Interviewer: The target is a rhodanese-related sulfurtransferase from Sphingomonas, or possibly one domain of it: MRSRRRSCWGFRWRGALADDPLSWLQDFYATLCDGDWEHSYGCDIGNIDNPGWMLKFDFTDTEYETATFGCVRIERSETDWLDCRKEGAIFASAGGVKNLWEMISMLRQFVEAAPAANGQD

The starting design is a nanobody, numbered sequentially along its chain: QVQLQESGGGLVQAGGSLRLSCAASGSISSKYNMGWYRQAPGKQRELVAAIFRSGRTRYANSVKGRFTISRDNAANTVYLQMNSLKPEDTAVYYCNVWRAGGGDGTENYWGQGTQVTVSS

A model of the two together, with the target as the first chain:
Amino acid sequence: MRSRRRSCWGFRWRGALADDPLSWLQDFYATLCDGDWEHSYGCDIGNIDNPGWMLKFDFTDTEYETATFGCVRIERSETDWLDCRKEGAIFASAGGVKNLWEMISMLRQFVEAAPAANGQD
Amino acid sequence: QVQLQESGGGLVQAGGSLRLSCAASGSISSKYNMGWYRQAPGKQRELVAAIFRSGRTRYANSVKGRFTISRDNAANTVYLQMNSLKPEDTAVYYCNVWRAGGGDGTENYWGQGTQVTVSS
């Protein structure tokens, strides 16, 4: 298990990274797809004019729909920041140019905590 | 406002079956999602099964193939058929009905729970 870095044409993976937020997001999204839900709802990732990233996940018609997530705002510098919140069924986030991985990690934290959060209140 | 009343719980021997019902006081048309959760002593409440307004269902891995959720919109009722019951299924079972609304329209209702006890 020494070197795993290859040129794009030497594309030979030794395996997915265990903590890779993108791999988690792909797997999670796949668990929600059933041939119908994904035609109306899902995940949007794009850029914002700050510059930076936005990530929106629409949890309509999932068990996460009414689960709560507080408002998380982190500001380390003008270029290192993120803002995550859930309003109704929508998890919405924004961050700096290098913060997309962290925004996905926050979404993961919401999802992994949510079964208990779908209680009465 | 919707009030939910669970019924059908009780004591059953392992390998047996029970059918839980959840009757709603108001119309729970096809606009609502419905589910069953359970909570065993000392554990967190967990999703058992859900049936969404689209008709899509989800099941906890521990109950797949043994439990079936269904709904009867004309009767304002959601059902959980529980077959091949195991002692590990012992818990209080709660009915949950919800729909997402933008802004202030979110609705989330819970029943009071019904005890299911599965003896060895």

How does it sit?

Designer: Mainly against an acidic target loop, Asp61 to Thr66. The binder's Asn33 hydrogen-bonds to Asp61 and Glu65, while Phe52 rests against Asp61 and Thr62. Its Arg53, Arg56 and Arg58 form salt bridges with Asp61, Asp34 and Glu63 respectively, and CDR3 covers Glu65 and Thr66. All structures and outcomes here are computed predictions, and real binding may differ.

Interviewer: What do S29F, N33S and M34P in CDR1, with G102E in CDR3, do?

Designer: Predicted affinity is lower. Only Asn33 had steady target contacts, and the variant cannot be placed reliably. Proline might distort CDR1, but no single edit can be blamed.

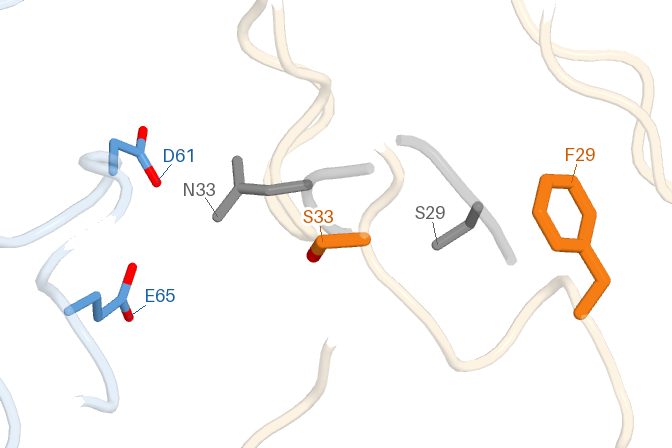
N33S and S29F near target Asp61 and Glu65, with old side chains gray, new ones orange and target residues blue. Throughout, dashed lines are the polar contacts of just the one model drawn; the text follows the consensus of the predictions, so the two can differ.

Interviewer: And S54G in CDR2, with G101E, D104G and T106Y in CDR3?

Designer: The modelled interaction gets weaker. Binder Ser54 grazed Asp36 and Thr106 lay against Thr66, while the other positions had no steady partner. With the new pose uncertain, the cause stays open.

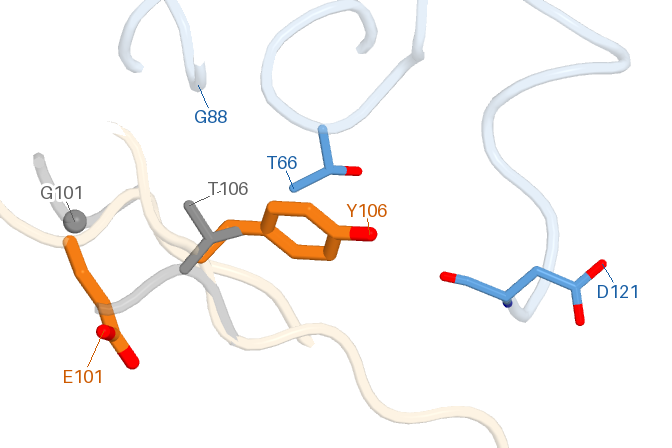
T106Y and G101E, overlaid on the earlier pose, with target Thr66, Gly88 and Asp121.

Interviewer: What about F52N in CDR2, with W98E and A100N in CDR3?

Designer: That is predicted to be severely damaging, and no dependable pose emerges. Binder Trp98 and Ala100 both contacted Glu65. Losing aromatic bulk at 52 and 98 while adding negative charge beside an acidic loop plausibly hurts.

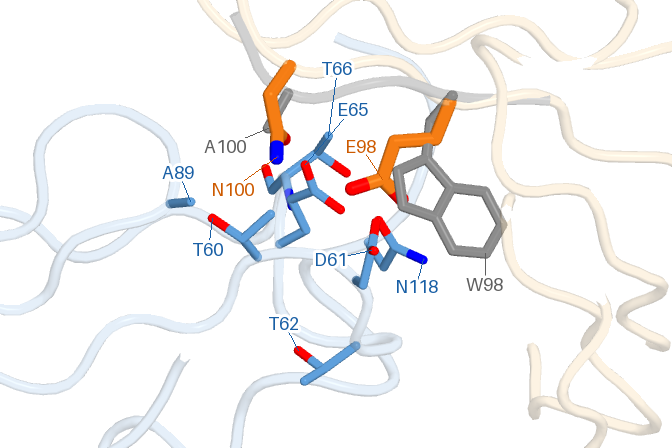
W98E and A100N, overlaid on the earlier pose, with target Asp61, Thr62, Glu65 and Thr66.

Interviewer: R56S alone, in CDR2?

Designer: Predicted affinity is lower. The arginine paired with target Asp34 and hydrogen-bonded to the Asp61 backbone. The variant's placement is unclear, but serine presumably lacks the reach and charge for that job.

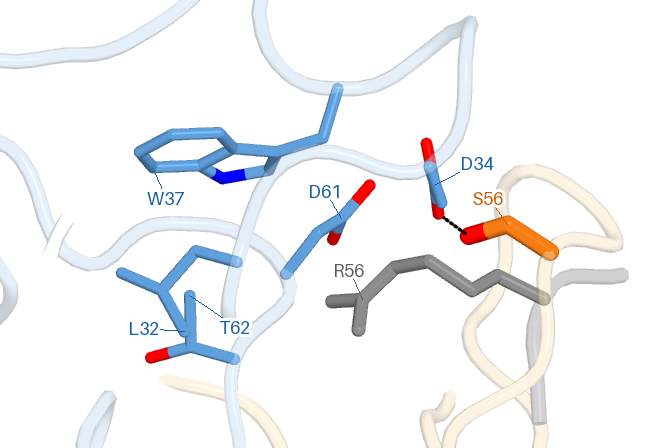
R56S with target Leu32, Asp34, Trp37, Asp61 and Thr62.

Interviewer: F52K, in the same loop?

Designer: The modelled interaction gets much weaker, with no trustworthy pose. Lysine might seem suited to an acidic target, but phenylalanine lay flush against Asp61 and Thr62. I infer that this spot needs a well-fitting nonpolar group more than a charge.

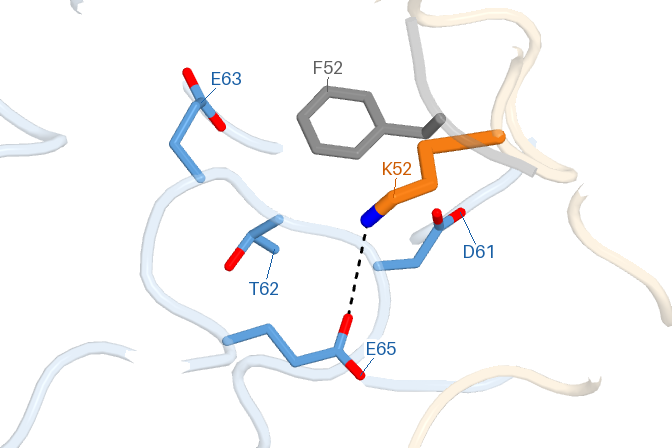
F52K with target Asp61, Thr62, Glu63 and Glu65.

Interviewer: And N33S by itself?

Designer: It is predicted to be advantageous and becomes the running best. Serine gives up asparagine's hydrogen bonds, Trp98 leaves Glu65, and Asn108 loses its contact with Thr66. In exchange, binder Arg53 pairs with Glu65, Arg56 pairs with Asp61, and Ser54 hydrogen-bonds to Asp61. The smaller residue may let CDR2 engage those acids better.

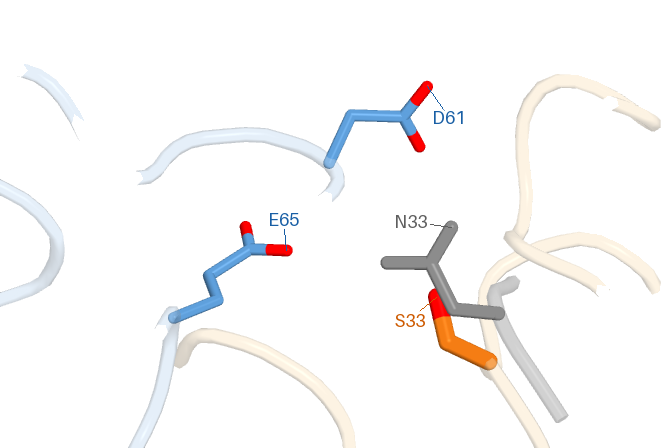
N33S with target Asp61 and Glu65.

Interviewer: From there, R53Y and R58P in CDR2, with E107W in CDR3?

Designer: Predicted affinity is far lower, and the pose is unresolved. Binder Glu107 only brushed Thr66, but the arginines formed salt bridges with Glu65 and Glu63. Removing them is a likely cause, though this step cannot separate the edits.

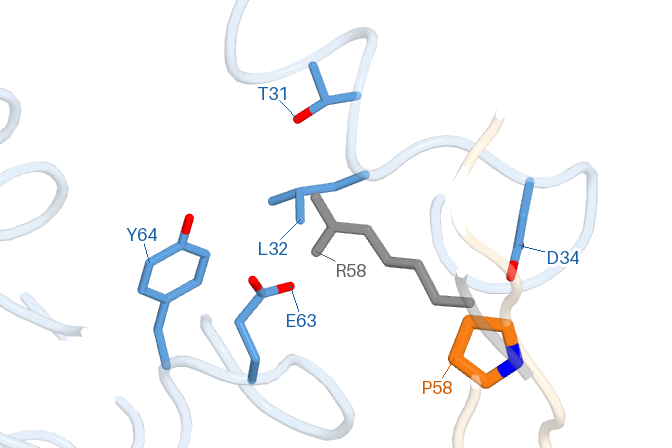
R58P with target Thr31, Leu32, Asp34, Glu63 and Tyr64.

Interviewer: How does F52I fare?

Designer: It is predicted to be damaging. Isoleucine is nonpolar, yet no reliable pose shows it taking over phenylalanine's contact with Asp61 and Thr62. Its branching close to the backbone may fit poorly.

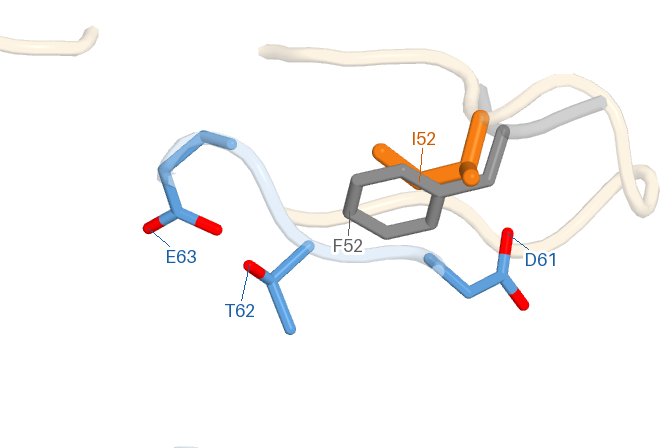
F52I with target Asp61, Thr62 and Glu63.

Interviewer: A100S, in CDR3?

Designer: It is predicted to be tolerated, with no real change, so the running best stays. Serine keeps alanine's contact with target Glu65 and adds a hydrogen bond to it, while binder Phe52 picks up Glu63. The new bond may merely replace one to water.

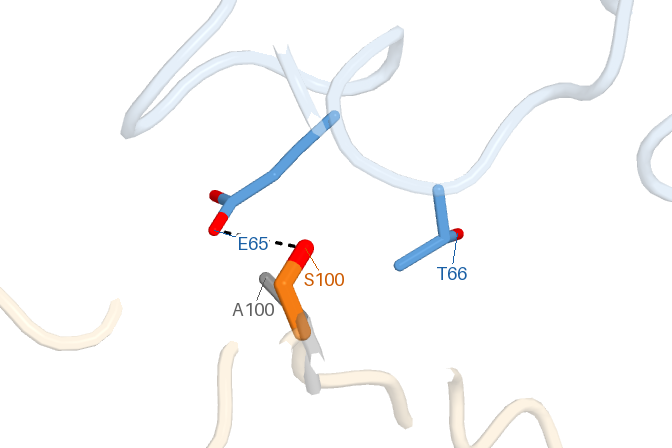
A100S with target Glu65 and Thr66.

Interviewer: S29F in CDR1, with G105R, T106G and E107D in CDR3?

Designer: The modelled interaction gets weaker. Binder Thr106 rested on Thr66 and Glu107 skimmed it, while the others had no steady contact. The new arrangement is too uncertain to explain the loss.

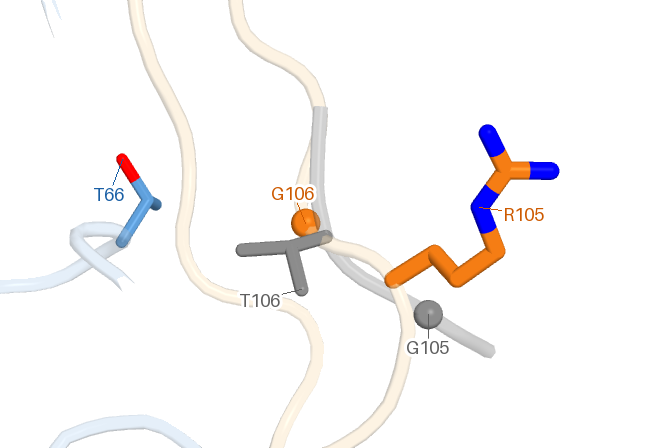
T106G and G105R with target Thr66.

Interviewer: I28D and K31L in CDR1, with A100S and G105R?

Designer: Predicted affinity is higher, making this the running best. Where alanine simply touched Glu65, Ser100 hydrogen-bonds to it through both side chain and backbone. The other edited positions have no steady target contact before or after. Since A100S alone was neutral, the gain seems to need its companions, perhaps through loop shape.

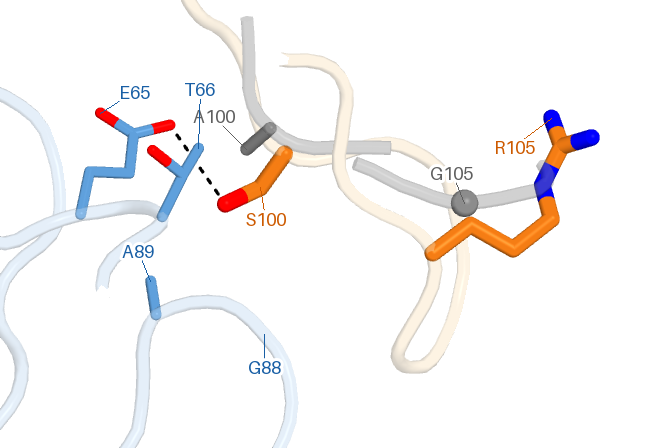
A100S and G105R with target Glu65, Thr66, Gly88 and Ala89.

Interviewer: D28T and M34P in CDR1, with W98F and D104G in CDR3?

Designer: Together they are predicted to be highly damaging, and the binder finds no convincing position. Its Trp98 hydrogen-bonded to the Thr62 backbone and lay against Glu63 and Thr66, while Asp104 touched Glu87. Phenylalanine cannot donate that bond, though the proline could equally be responsible.

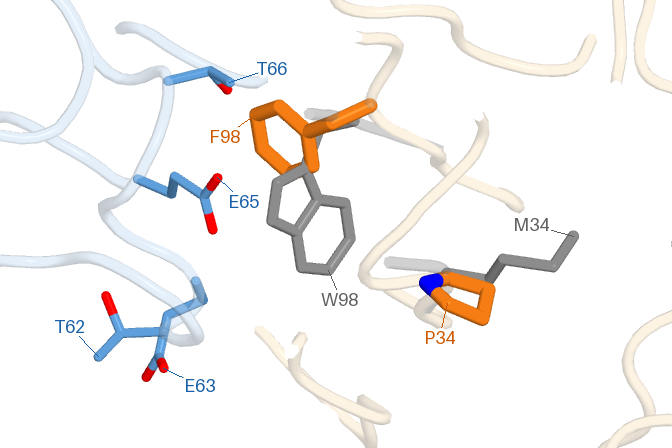
W98F and M34P, overlaid on the earlier pose, with target Thr62, Glu63, Glu65 and Thr66.

Interviewer: G101L, G102D and T106G, all in CDR3?

Designer: The modelled interaction gets stronger, and all are carried forward. Positions 101 and 102 still have no steady partner, and Gly106 only grazes Thr66, which threonine rested against. The contacts don't explain the gain.

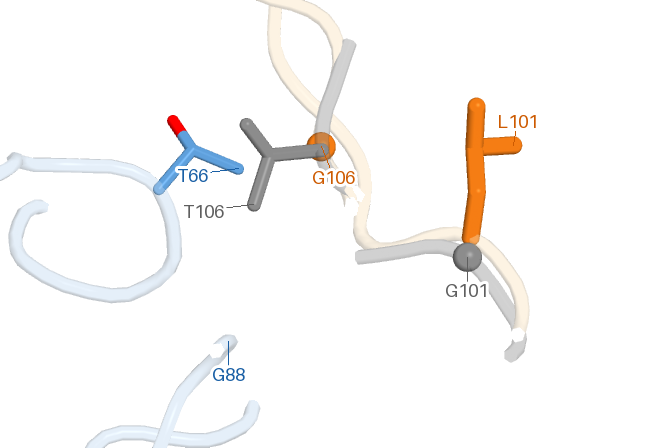
T106G and G101L with target Thr66 and Gly88.

Interviewer: E107V, in that loop too?

Designer: Predicted affinity is lower. Both residues make only glancing contact with Thr66, but binder Arg45 loses Gly119 and Asp104 loses Glu87. The effect is probably indirect.

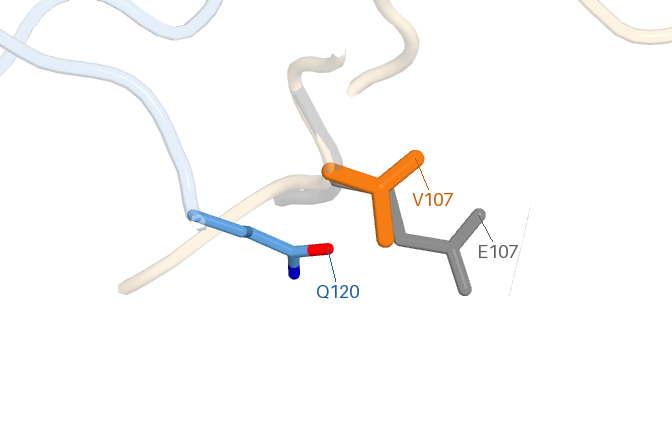
E107V with target Gln120.

Interviewer: What does F52L do?

Designer: It is predicted to be advantageous, giving a new running best. Leucine keeps the contact with Asp61 and Thr62. In the binder's framework, Gln44 and Arg45 gain hydrogen bonds to the backbones of Glu112 and Pro115, while Arg45 leaves Gly119 and CDR2's Arg56 leaves Asp36. Leucine branches farther out than isoleucine and is smaller than phenylalanine, so it may let the binder settle better.

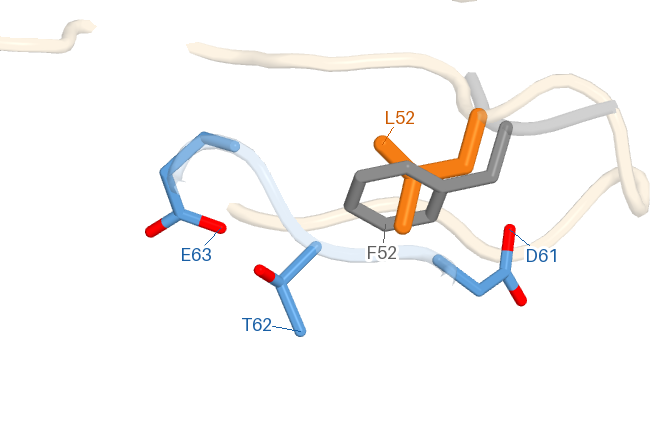
F52L with target Asp61, Thr62 and Glu63.

Interviewer: D104G on its own?

Designer: Predicted affinity is essentially unchanged, and the edit is not kept. Aspartate touched target Glu87 and Gly88, with its charge close to the like-charged glutamate. Glycine instead makes a backbone hydrogen bond with Gly88. Lost contact and added flexibility may offset that benefit.

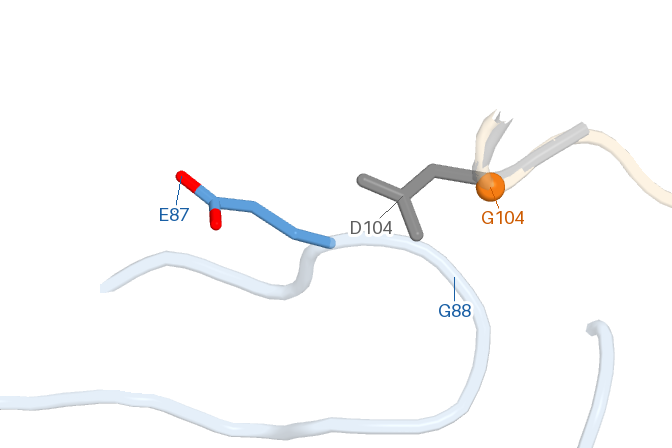
D104G with target Glu87 and Gly88.

Interviewer: And S54R in CDR2, with S100L, D104P and G106N in CDR3?

Designer: The modelled interaction gets weaker. Binder position 54 swaps its hydrogen bond from Asp61 to Tyr41. Leu100 touches Glu65, Thr66, Gly88 and Ala89 but loses serine's bond to Glu65. Pro104 leaves Glu87 and Gly88, while Asn106 bonds to the Thr66 backbone. Trp98 and Asn108 also lose their bonds to Thr62 and Thr66. The new contacts apparently cannot replace that polar network.

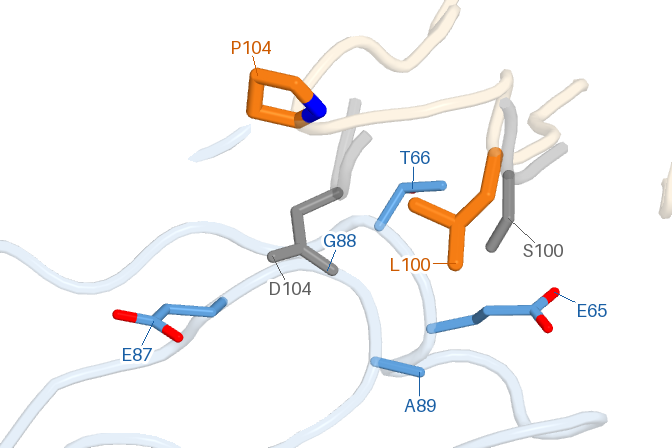
S100L and D104P with target Glu65, Thr66, Glu87, Gly88 and Ala89.

Interviewer: Which design is best overall?

Designer: The one carrying I28D, K31L, N33S, F52L, A100S, G101L, G102D, G105R and T106G. Its predicted affinity is far higher than at the start, though confidence in the interface is only moderate.

Its sequence is: QVQLQESGGGLVQAGGSLRLSCAASGSDSSLYSMGWYRQAPGKQRELVAAILRSGRTRYANSVKGRFTISRDNAANTVYLQMNSLKPEDTAVYYCNVWRSLDGDRGENYWGQGTQVTVSS

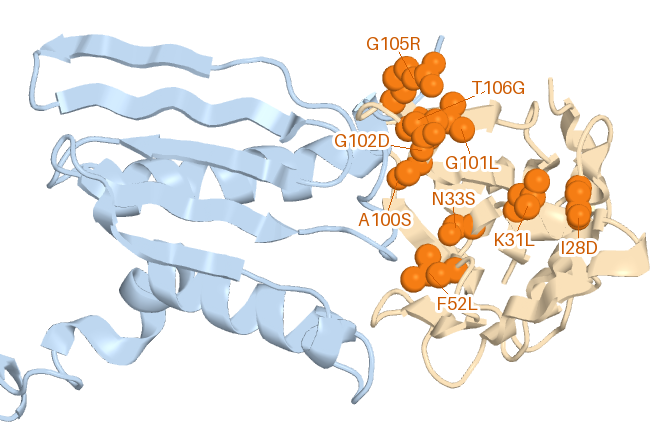
The final complex, with the target pale blue, the binder pale orange and changed side chains as orange spheres.

Interviewer: So what does this target want from a binder?

Designer: The predictions favor arginines at binder positions 53, 56 and 58, facing the target's Glu65, Asp34, Asp61 and Glu63. They favor leucine at 52 against Asp61 and Thr62, and a small residue at 33. Hydrogen-bonding side chains complete the grip on the acidic loop: Ser54 to Asp61, Trp98 to Thr62, Ser100 to Glu65 and Asn108 to Thr66. Framework Tyr37, Gln44, Arg45 and Trp110 hold the target's C-terminal stretch, from Glu112 to Gly119.

Single edits argue against lysine or isoleucine at 52, serine at 56 and valine at 107. Replacing Trp98, Arg53 or Arg58, or introducing prolines, also looks unfavorable, though that evidence comes only from combined edits.